The binder covered a face of the ribosomal processing cysteine protease Prp from Levilactobacillus bambusae where an exposed strand edge runs alongside a helix. The starting design, a 75-residue minibinder, paired its first strand with that edge and laid helical side chains over the neighbouring surface. All structures and binding outcomes here were predicted computationally, and none was measured.

Target sequence: MNLILTLIRMNRRDTVIHVKMDRTETQARISIYGHAMQAPYGNDIVCAGISTLFTGVANYLSHATADLHPNESIVTAVDLDAGDERLLSMFRETVAEIAMAYPNNVELWTWSDGDGRQE

Starting binder sequence: PPPPSDDSIRITARSPGFRAFAALLARVVLLILSGEMDDARLLEAYRELKAVADRERARGNDDISVSLVRRDDDQ

Predicted complex (target, then binder):
């Protein structure tokens, strides 16, 4: 048995942050789950960036509820207005750019009217 | 996606009510994303967030609430 290889495999599977965005015409839900290990170095920057974007969206959406679990953070927004739409677009596009820069650490999934896709 | 495993914190607010939490909310979310959140730390985070919400409500800002949601209670 090679314990070191087993631990390496477990750590690699646990180092991806998943960002999911679900949309209907009038509601949006953002969920972030998974976690980055404090090492290697690049993961700390990613955690800081994603948590800041999530918090910023939660702080400025007009009608939001946040649900914070030990392993998942969720914000749900209702009664979306044009300002909310701009905030959600900024969040989606910025996370997509982070996922392109750090593809081994962040995955973005978008879902609209029952259609899921990875960006 | 992983299921929620334990209790959770629910925050409901209207803008700009969430701003009362400021860096505290960001720190709690960061603990979750870094894999360092557990039940004890969740409860302490709840107490801190609740204290902020209670002060804001005492000032007349009724657009904000924080509650601890037991998994059983939300079924």
């Amino acid at each position: 048995m090679n314990l070191i290889l087993t631990l390496i495999r477990m750590n690699r599977r646990d180092t991806v942050i998943h960002v999911k965005m679900d949309r209907t015409e009038t509601q949006a839900r953002i969920s972030i789950y998974g976690h980055a290990m404090q090492a290697p170095y690049g993961n700390d920057i990613v955690c800081a960036g994603i948590s800041t974007l999530f918090t910023g969206v939660a702080n400025y959406l007009s009608h939001a509820t946040a649900d914070l679990h030990p392993n998942e953070s969720i914000v749900t927004a209702v009664d979306l207005d044009a300002g909310d739409e701009r905030l959600l677009s900024m969040f989606r596009e910025t996370v997509a750019e982070i996922a392109m820069a750090y593809p081994n650490n962040v995955e973005l999934w978008t879902w609209s009217d029952g259609d899921g896709r990875q960006e | 996606p992983p299921p929620p495993s334990d209790d959770s914190i629910r925050i409901t607010a209207r803008s700009p009510g969430f701003r009362a939490f400021a860096a505290l909310l960001a720190r709690v979310v960061l603990l979750i994303l870094s894999g360092e959140m557990d039940d004890a730390r969740l409860l302490e985070a709840y107490r801190e967030l609740k204290a902020v919400a209670d002060r804001e409500r005492a000032r007349g800002n009724d657009d904000i609430s924080v509650s601890l949601v037991r998994r059983d209670d939300d079924q």

Each mutant was made by changing binder residues in the running best, at first the starting design, and was compared with it.

## Mutant 1: position 18

Phe18, in the first helix, was changed to Met. Its ring had rested against the target's Ala58, Asn59, Ala64 and Ala66. Predicted affinity was far lower, and the mutant could not be placed reliably on the target. This design may have depended on the rigid ring to seat its helix.

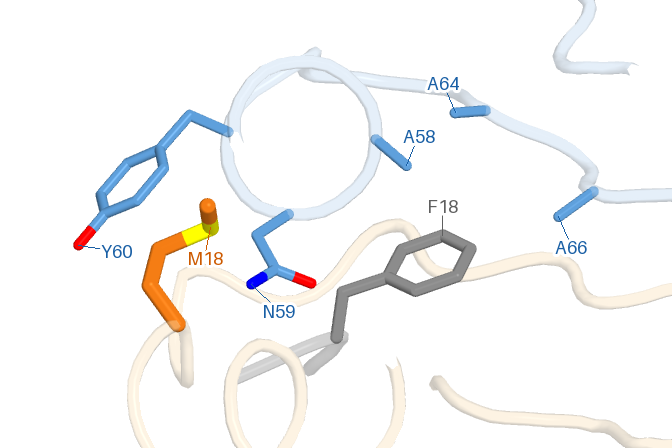
Phe18 to Met, overlaid on the earlier pose near target Ala58, Asn59, Ala64 and Ala66, with the old side chain gray, the new one orange and target residues blue. Here and below, any dashes link polar atoms that lie close in one sampled model; the text follows the consensus of the predictions, so the two can differ.

## Mutant 2: position 8

Ser8, a first-strand residue lying against the target's His69, became Ala. Predicted binding was essentially unchanged, and the starting design stayed. Alanine still touched His69, suggesting that this contact did not need a hydroxyl.

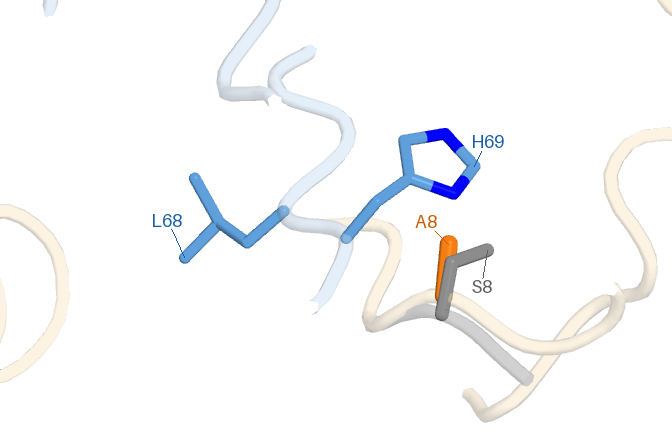
Ser8 to Ala, with target Leu68 and His69.

## Mutant 3: positions 7, 15 and 16

The mutations were Asp7 to Trp, Ser15 to Gln and Pro16 to Asp. Asp7 had grazed the target's His69 and Pro70. In the loop after the strand, Ser15 had shared a backbone hydrogen bond with target Ser62, while Pro16 had no lasting contact.

The combination was predicted to improve binding and became the running best. Trp7 and Gln15 kept their predecessors' contacts, and Asp16 brushed target Asn59, Tyr60 and Leu61. Removing proline may have let the loop settle, but no single mutation could be credited.

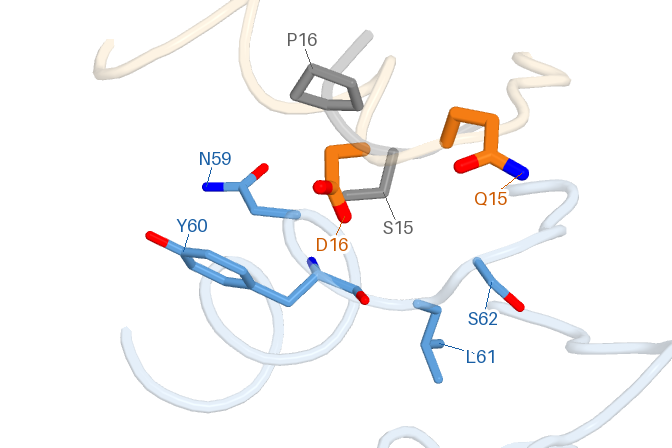
Ser15 to Gln and Pro16 to Asp, with target Asn59, Tyr60, Leu61 and Ser62.

## Mutant 4: positions 11, 28 and 49

Ile11 was changed to Val, Val28 to Asp and Leu49 to Asp. Ile11 had paired through its backbone with the target's Ala66, and the two helical residues had lightly touched target Leu68.

This mutant ranked far lower. Val11 kept the pairing, Asp28 pressed against Leu68, and Asp49 had no persistent contact. Putting carboxylates into hydrophobic surroundings was a plausible cost, though the three mutations were not separated.

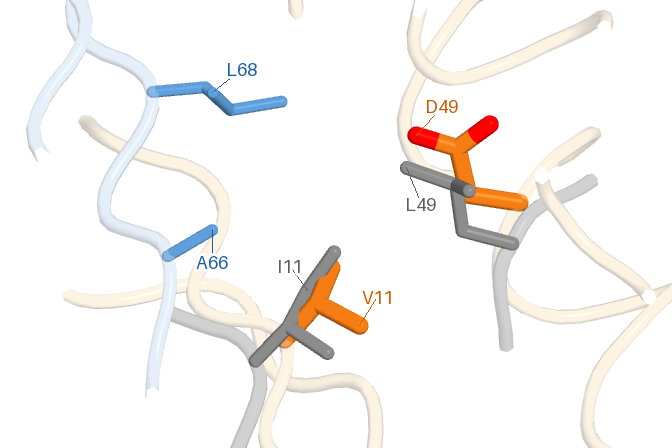
Ile11 to Val and Leu49 to Asp, with target Ala66 and Leu68.

## Mutant 5: position 29

Val29, in the second helix, sat against the target's Ser51 and Phe54 and was replaced by Leu. The mutation was predicted to impair binding severely. Leucine reached target Thr55 as well, but binder Ile32 lost target Leu68 and Glu72. The extra bulk probably shifted the helix in a space that valine already filled.

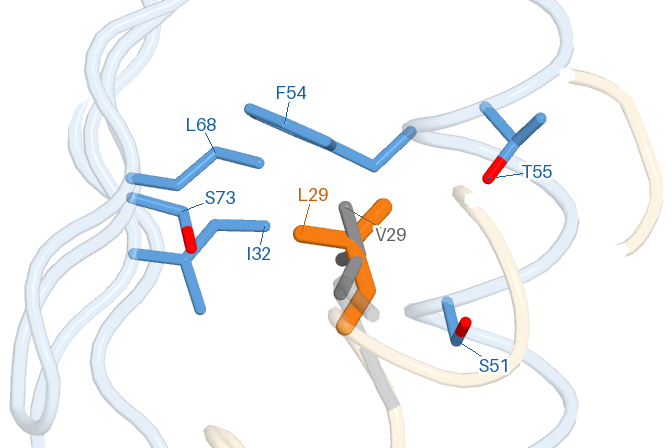
Val29 to Leu, with target Ser51, Phe54, Thr55 and Leu68.

## Mutant 6: positions 7 and 10

Trp7 became Gln and Arg10 became Phe. Trp7 had only skimmed the target's His69 and Pro70, whereas Arg10 had lain against target Thr65 and formed a salt bridge with Asp67. The result was a much poorer predicted binder, with no dependable pose. Losing the charge pair beside the paired strands was the likelier cause, although the Trp7 change may have contributed.

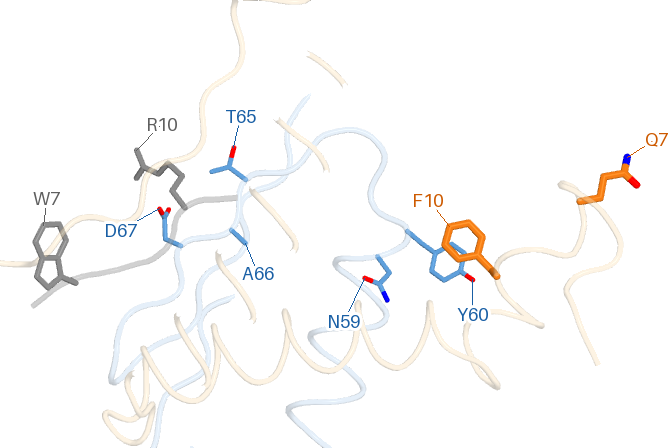
Arg10 to Phe and Trp7 to Gln, overlaid on the earlier pose near target Thr65, Ala66 and Asp67.

## Mutant 7: positions 25, 30 and 41

This mutant combined Leu25 to Ile, Leu30 to Tyr and Arg41 to Met. On the target's helix, Leu25 had touched Thr55, and Leu30 had touched Cys47 and Ser51. Arg41 had no regular partner on the target.

It scored below the running best. Ile25 kept Thr55, Met41 stayed out of contact, and Tyr30 met target Cys47 and Ala48 and hydrogen-bonded to Asp44. However, binder Ala13 lost its backbone bond to target Ala64, so the combined changes may have pulled the strand pairing out of line.

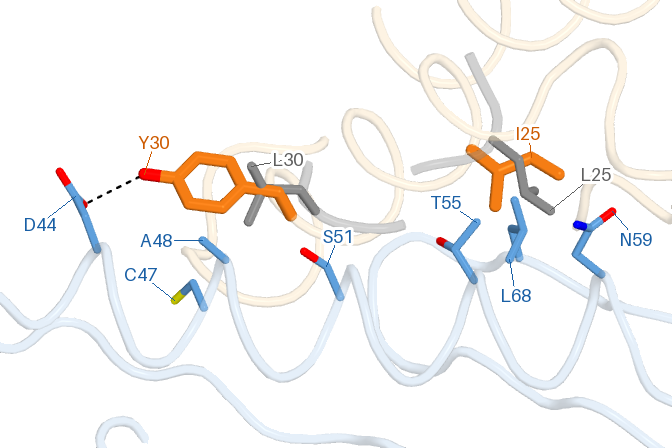
Leu30 to Tyr and Leu25 to Ile, with target Asp44, Cys47, Ala48, Ser51 and Thr55.

## Mutant 8: position 32

The binder's Ile32, in the second helix, was changed to Gln. It had nestled among the target's Leu68, His69, Asn71 and Glu72. Predicted affinity was much lower. Glutamine hydrogen-bonded to target Ser73 and the backbone of the target's own Ile32, but gave up Leu68 and His69. The polar bonds apparently could not repay the loss of hydrophobic packing.

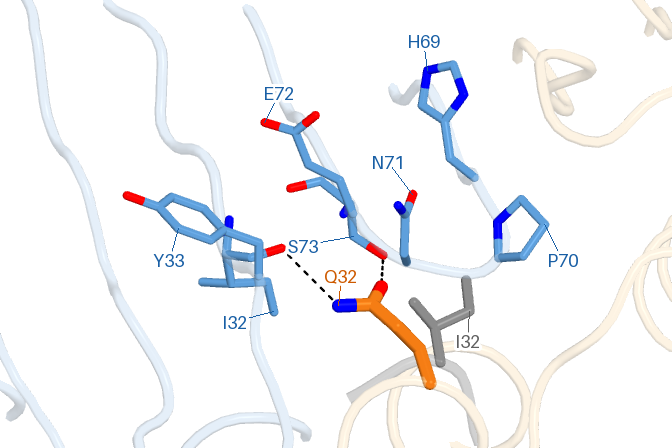
Binder Ile32 to Gln, with target Ile32, His69, Asn71, Glu72 and Ser73.

## Mutant 9: positions 30 and 74

Leu30 became Ser, and Asp74, near the C-terminus, became Leu. Leu30 had leaned on the target's Cys47 and Ser51, while Asp74 had made no consistent contact.

The pair gave a better predicted binder and was carried forward. Ser30 only brushed the old partners, and Leu74 settled against target Asp67. Removing a negative charge near Asp67 while adding a contact could explain the gain, but neither mutation was tested alone.

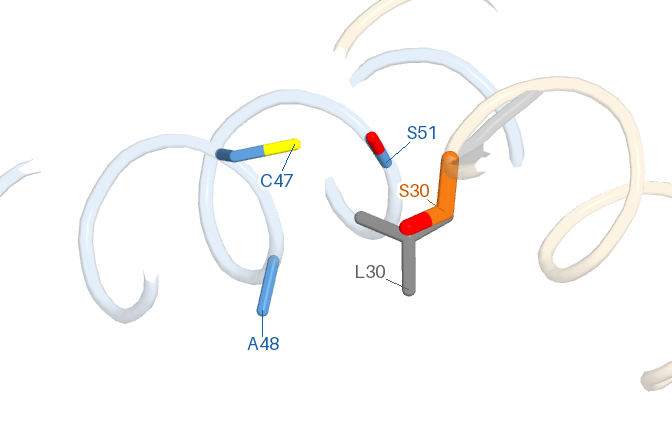
Leu30 to Ser, with target Cys47, Ala48 and Ser51.

## Mutant 10: position 32

Ile32 to Gln was tried on the updated running best, where the isoleucine still touched the target's Leu68, His69, Asn71 and Glu72. It scored far below that design. Glutamine made the same hydrogen bonds as before and again left Leu68 and His69, strengthening the inference that this site favored a nonpolar side chain.

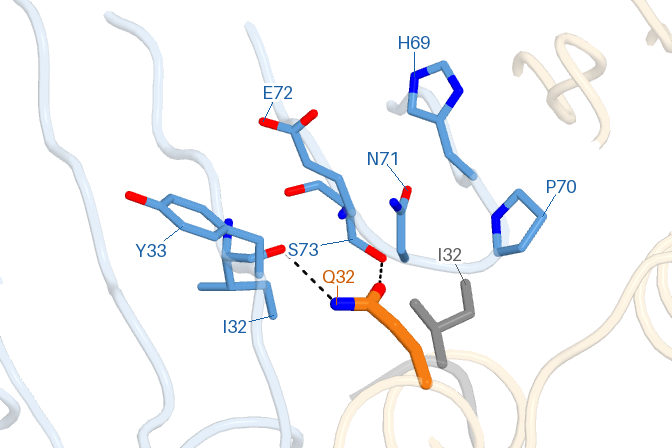
Binder Ile32 to Gln in the updated design, with target Ile32, His69, Asn71, Glu72 and Ser73.

## Mutant 11: positions 4 and 11

Pro4, in the N-terminal tail, and Ile11 both became Leu. Pro4 no longer had a stable contact, and Ile11 had bonded to the backbone of the target's Ala66.

Together they were predicted to impair binding greatly. Leu4 reached target Pro70, and Leu11 kept the backbone bond while adding packing with Ala66 and Leu68. Farther along, binder Thr12 and Arg14 lost their hydrogen bonds to target Thr65 and His63. Leucine's shape may have disturbed the strand, though the tail mutation could not be excluded.

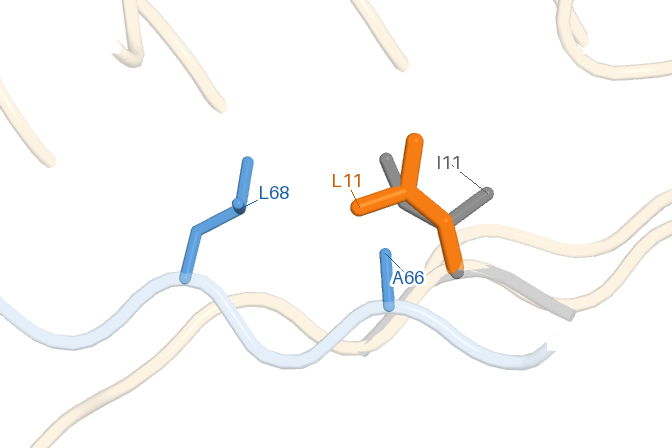
Ile11 to Leu, with target Ala66 and Leu68.

## Mutant 12: positions 10, 16 and 25

The mutations were Arg10 to Met, Asp16 to Ser and Leu25 to Phe. On the target, Arg10 had engaged Thr65 and Asp67, Asp16 had grazed Asn59 and Tyr60, and Leu25 had covered Thr55.

The mutant ranked much lower, and its placement was uncertain. Methionine could not form the salt bridge, and phenylalanine may have crowded the target's helix, but the causes could not be disentangled.

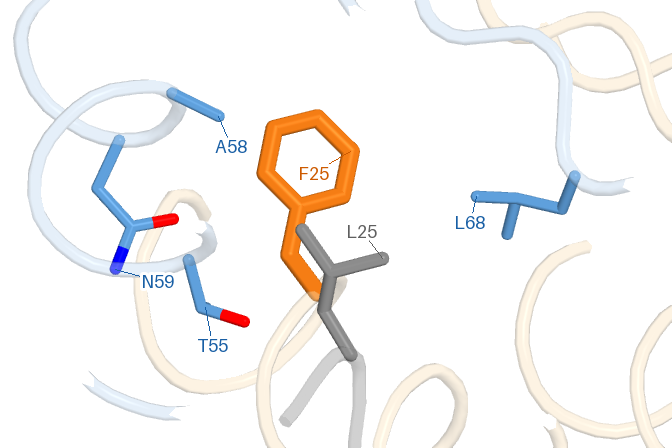
Leu25 to Phe, overlaid on the earlier pose near target Thr55, Ala58, Asn59 and Leu68.

## Mutant 13: position 18

Phe18 to Met was tried on the current running best, where the ring contacted the target's Ala58, Asn59, Ala64 and Ala66. Predicted affinity was higher, and the mutation was kept.

Methionine held those partners and also lay against target Thr65. The same mutation had been very costly in the starting design. The intervening changes, including those at nearby positions 15 and 16, may have steadied the binder enough for a flexible side chain to fit, though the contacts alone did not explain the reversal.

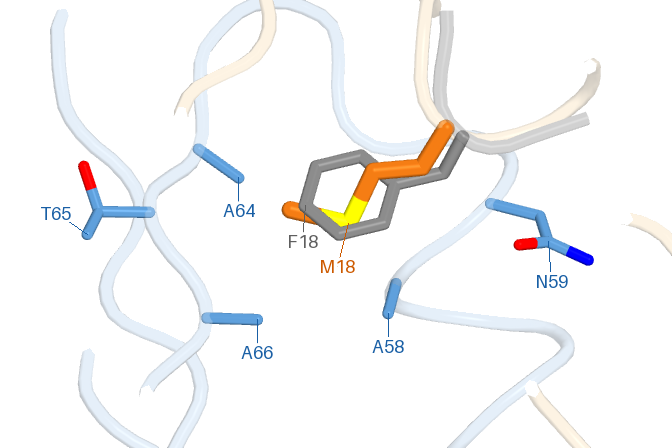
Phe18 to Met, with target Ala58, Asn59, Ala64, Thr65 and Ala66.

## Mutant 14: position 71

Arg71, in the C-terminal loop, was changed to Ser. It had hydrogen-bonded to the target's His69 and Asn71 and formed a salt bridge with Glu72. The mutant scored about level with the running best and was not adopted. Serine kept only a hydrogen bond to His69, so this salt bridge, perhaps exposed to solvent, seemed to add little.

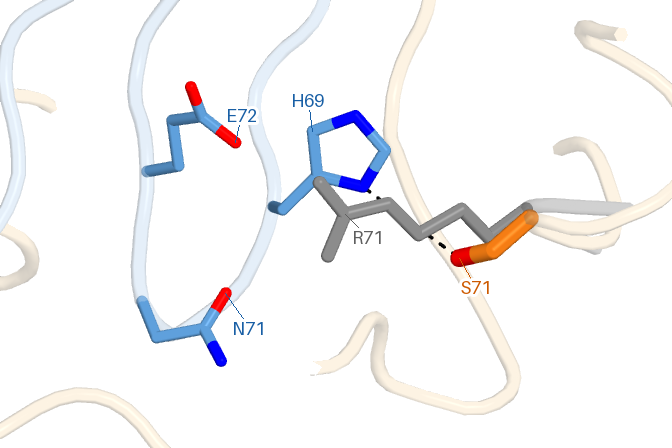
Arg71 to Ser, with target His69, Asn71 and Glu72.

## Mutant 15: position 16

Asp16, by now sharing a backbone hydrogen bond with the target's Ser62, became Glu. This mutant ranked higher and took over as the running best. Glutamate kept the bond and also rested against target Tyr60. With the charge unchanged, the extra methylene's reach toward the ring was the likely benefit.

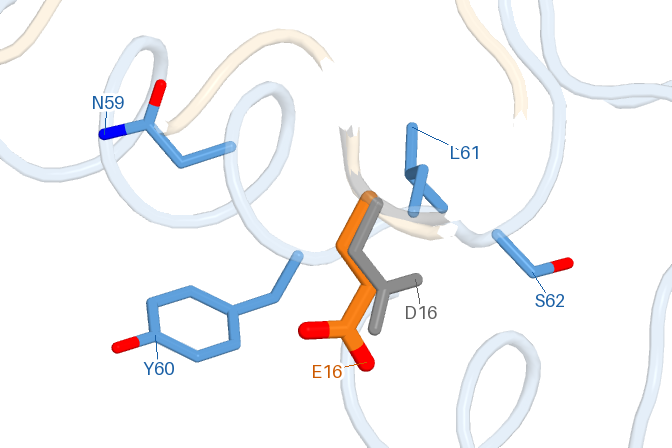
Asp16 to Glu, with target Asn59, Tyr60, Leu61 and Ser62.

## Mutant 16: positions 18 and 30

Met18 became Leu and Ser30 became Ala. Met18 had spanned the target's Ala58, Ala64, Thr65 and Ala66, while Ser30 had just brushed target Ser51.

The outcome was a poorer predicted binder. Leu18 kept Ala58 and made a backbone bond to Asn59 but lost the target's strand, and binder Glu16 left Tyr60. Ala30 remained marginal. Leucine probably lacked the reach of Met or Phe, although its effect was not isolated.

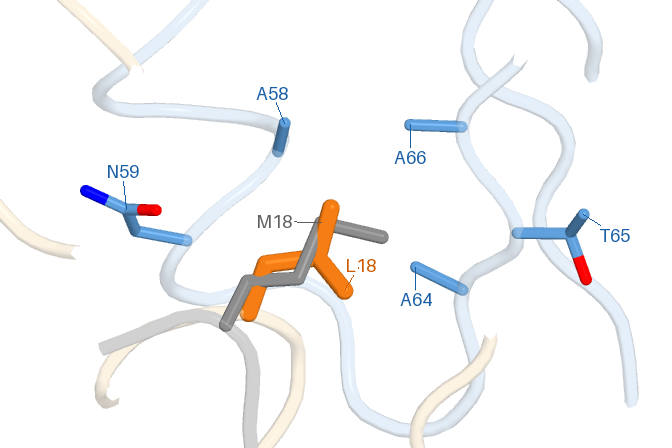
Met18 to Leu, with target Ala58, Asn59, Ala64, Thr65 and Ala66.

## Mutant 17: position 10

Arg10, which lay against the target's Thr65 and paired its charge with Asp67, was changed to Tyr. Predicted affinity fell steeply. Tyrosine touched both residues but offered no salt bridge, and binder Leu74 lost Asp67. This single mutation supported the inference that the positive charge mattered, consistent with the mutants carrying Phe or Met here.

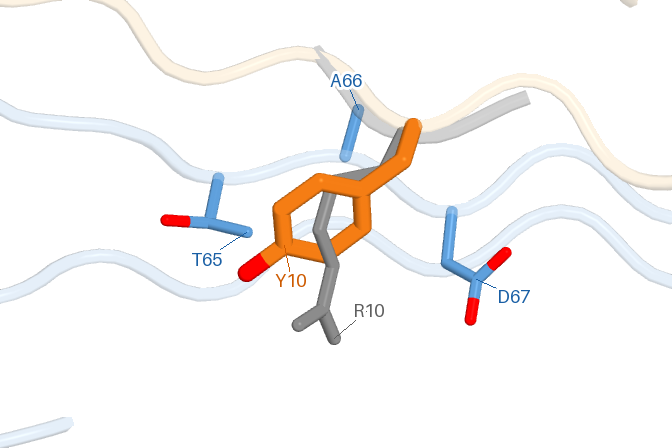
Arg10 to Tyr, with target Thr65, Ala66 and Asp67.

## Mutant 18: position 30

Ser30, in faint contact with the target's Ser51, became Arg. Predicted binding hardly moved, so serine stayed. Arginine stretched across target Cys47, Ala48 and Ser51, suggesting that this position had room for a long side chain but gained little from extra contact.

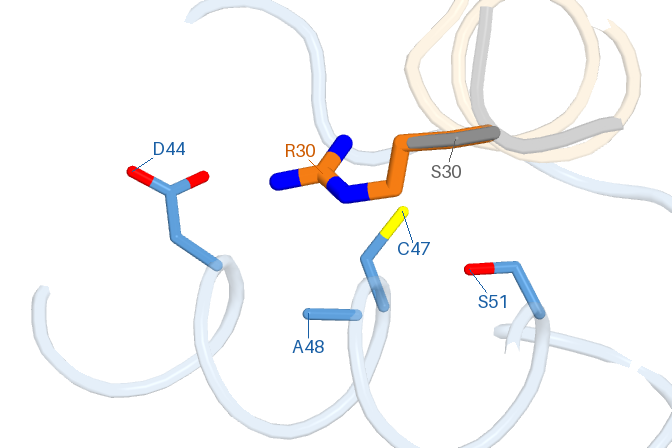
Ser30 to Arg, with target Asp44, Cys47, Ala48 and Ser51.

## Mutant 19: position 35

Gly35, a binder loop residue skimming the target's His35 and Ala36, was changed to Ala. It ranked about the same and was not kept. Alanine lightly touched target Ala36 and Met37, so the added methyl apparently neither clashed nor found useful packing.

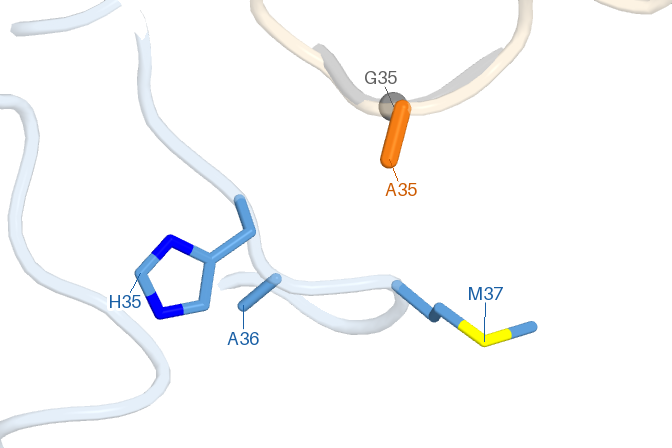
Gly35 to Ala, with target His35, Ala36 and Met37.

## The resulting design

The overall best was mutant 15, a far better predicted binder than the start, with a confidently modelled interface. It carried Asp7 to Trp, Ser15 to Gln, Pro16 to Glu, Phe18 to Met, Leu30 to Ser and Asp74 to Leu.

Final binder sequence: PPPPSDWSIRITARQEGMRAFAALLARVVSLILSGEMDDARLLEAYRELKAVADRERARGNDDISVSLVRRDDLQ

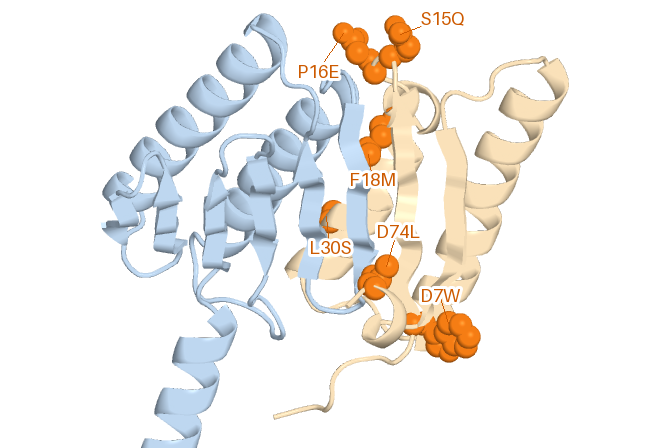
The final complex, with the target pale blue, the binder pale orange and side chains that differ from the start as orange spheres.

## What the target wanted

The predictions favored an intact strand pairing, with the backbone of binder residues 9, 11, 13, 15 and 16 bonded along the target's edge from Leu68 to Ser62. Beside it, they favored Arg10 opposite target Asp67 and Glu16 against target Tyr60. Position 18 appeared to need a hydrophobic side chain long enough to span target Ala58 and Ala66. Met outperformed Phe there only after other mutations were in place.

On the second helix, the predictions favored compact Val29 against target Ser51 and Phe54, and nonpolar Ile32 against target Leu68. Binder Leu33 contacted the target's Ile17, Cys47 and Ile50, among others, but was never varied. Keeping Ile11 and Leu25 looked prudent, though both were changed only in combinations. Positions 8, 30, 35 and 71 each tolerated a substitution.

The predictions disfavored an uncharged residue at 10, extra bulk at 29, a polar side chain at 32 and, less certainly, carboxylates near target Leu68. New contacts were no guide on their own, since several mutants gained them while losing existing packing or strand bonds and ranked lower.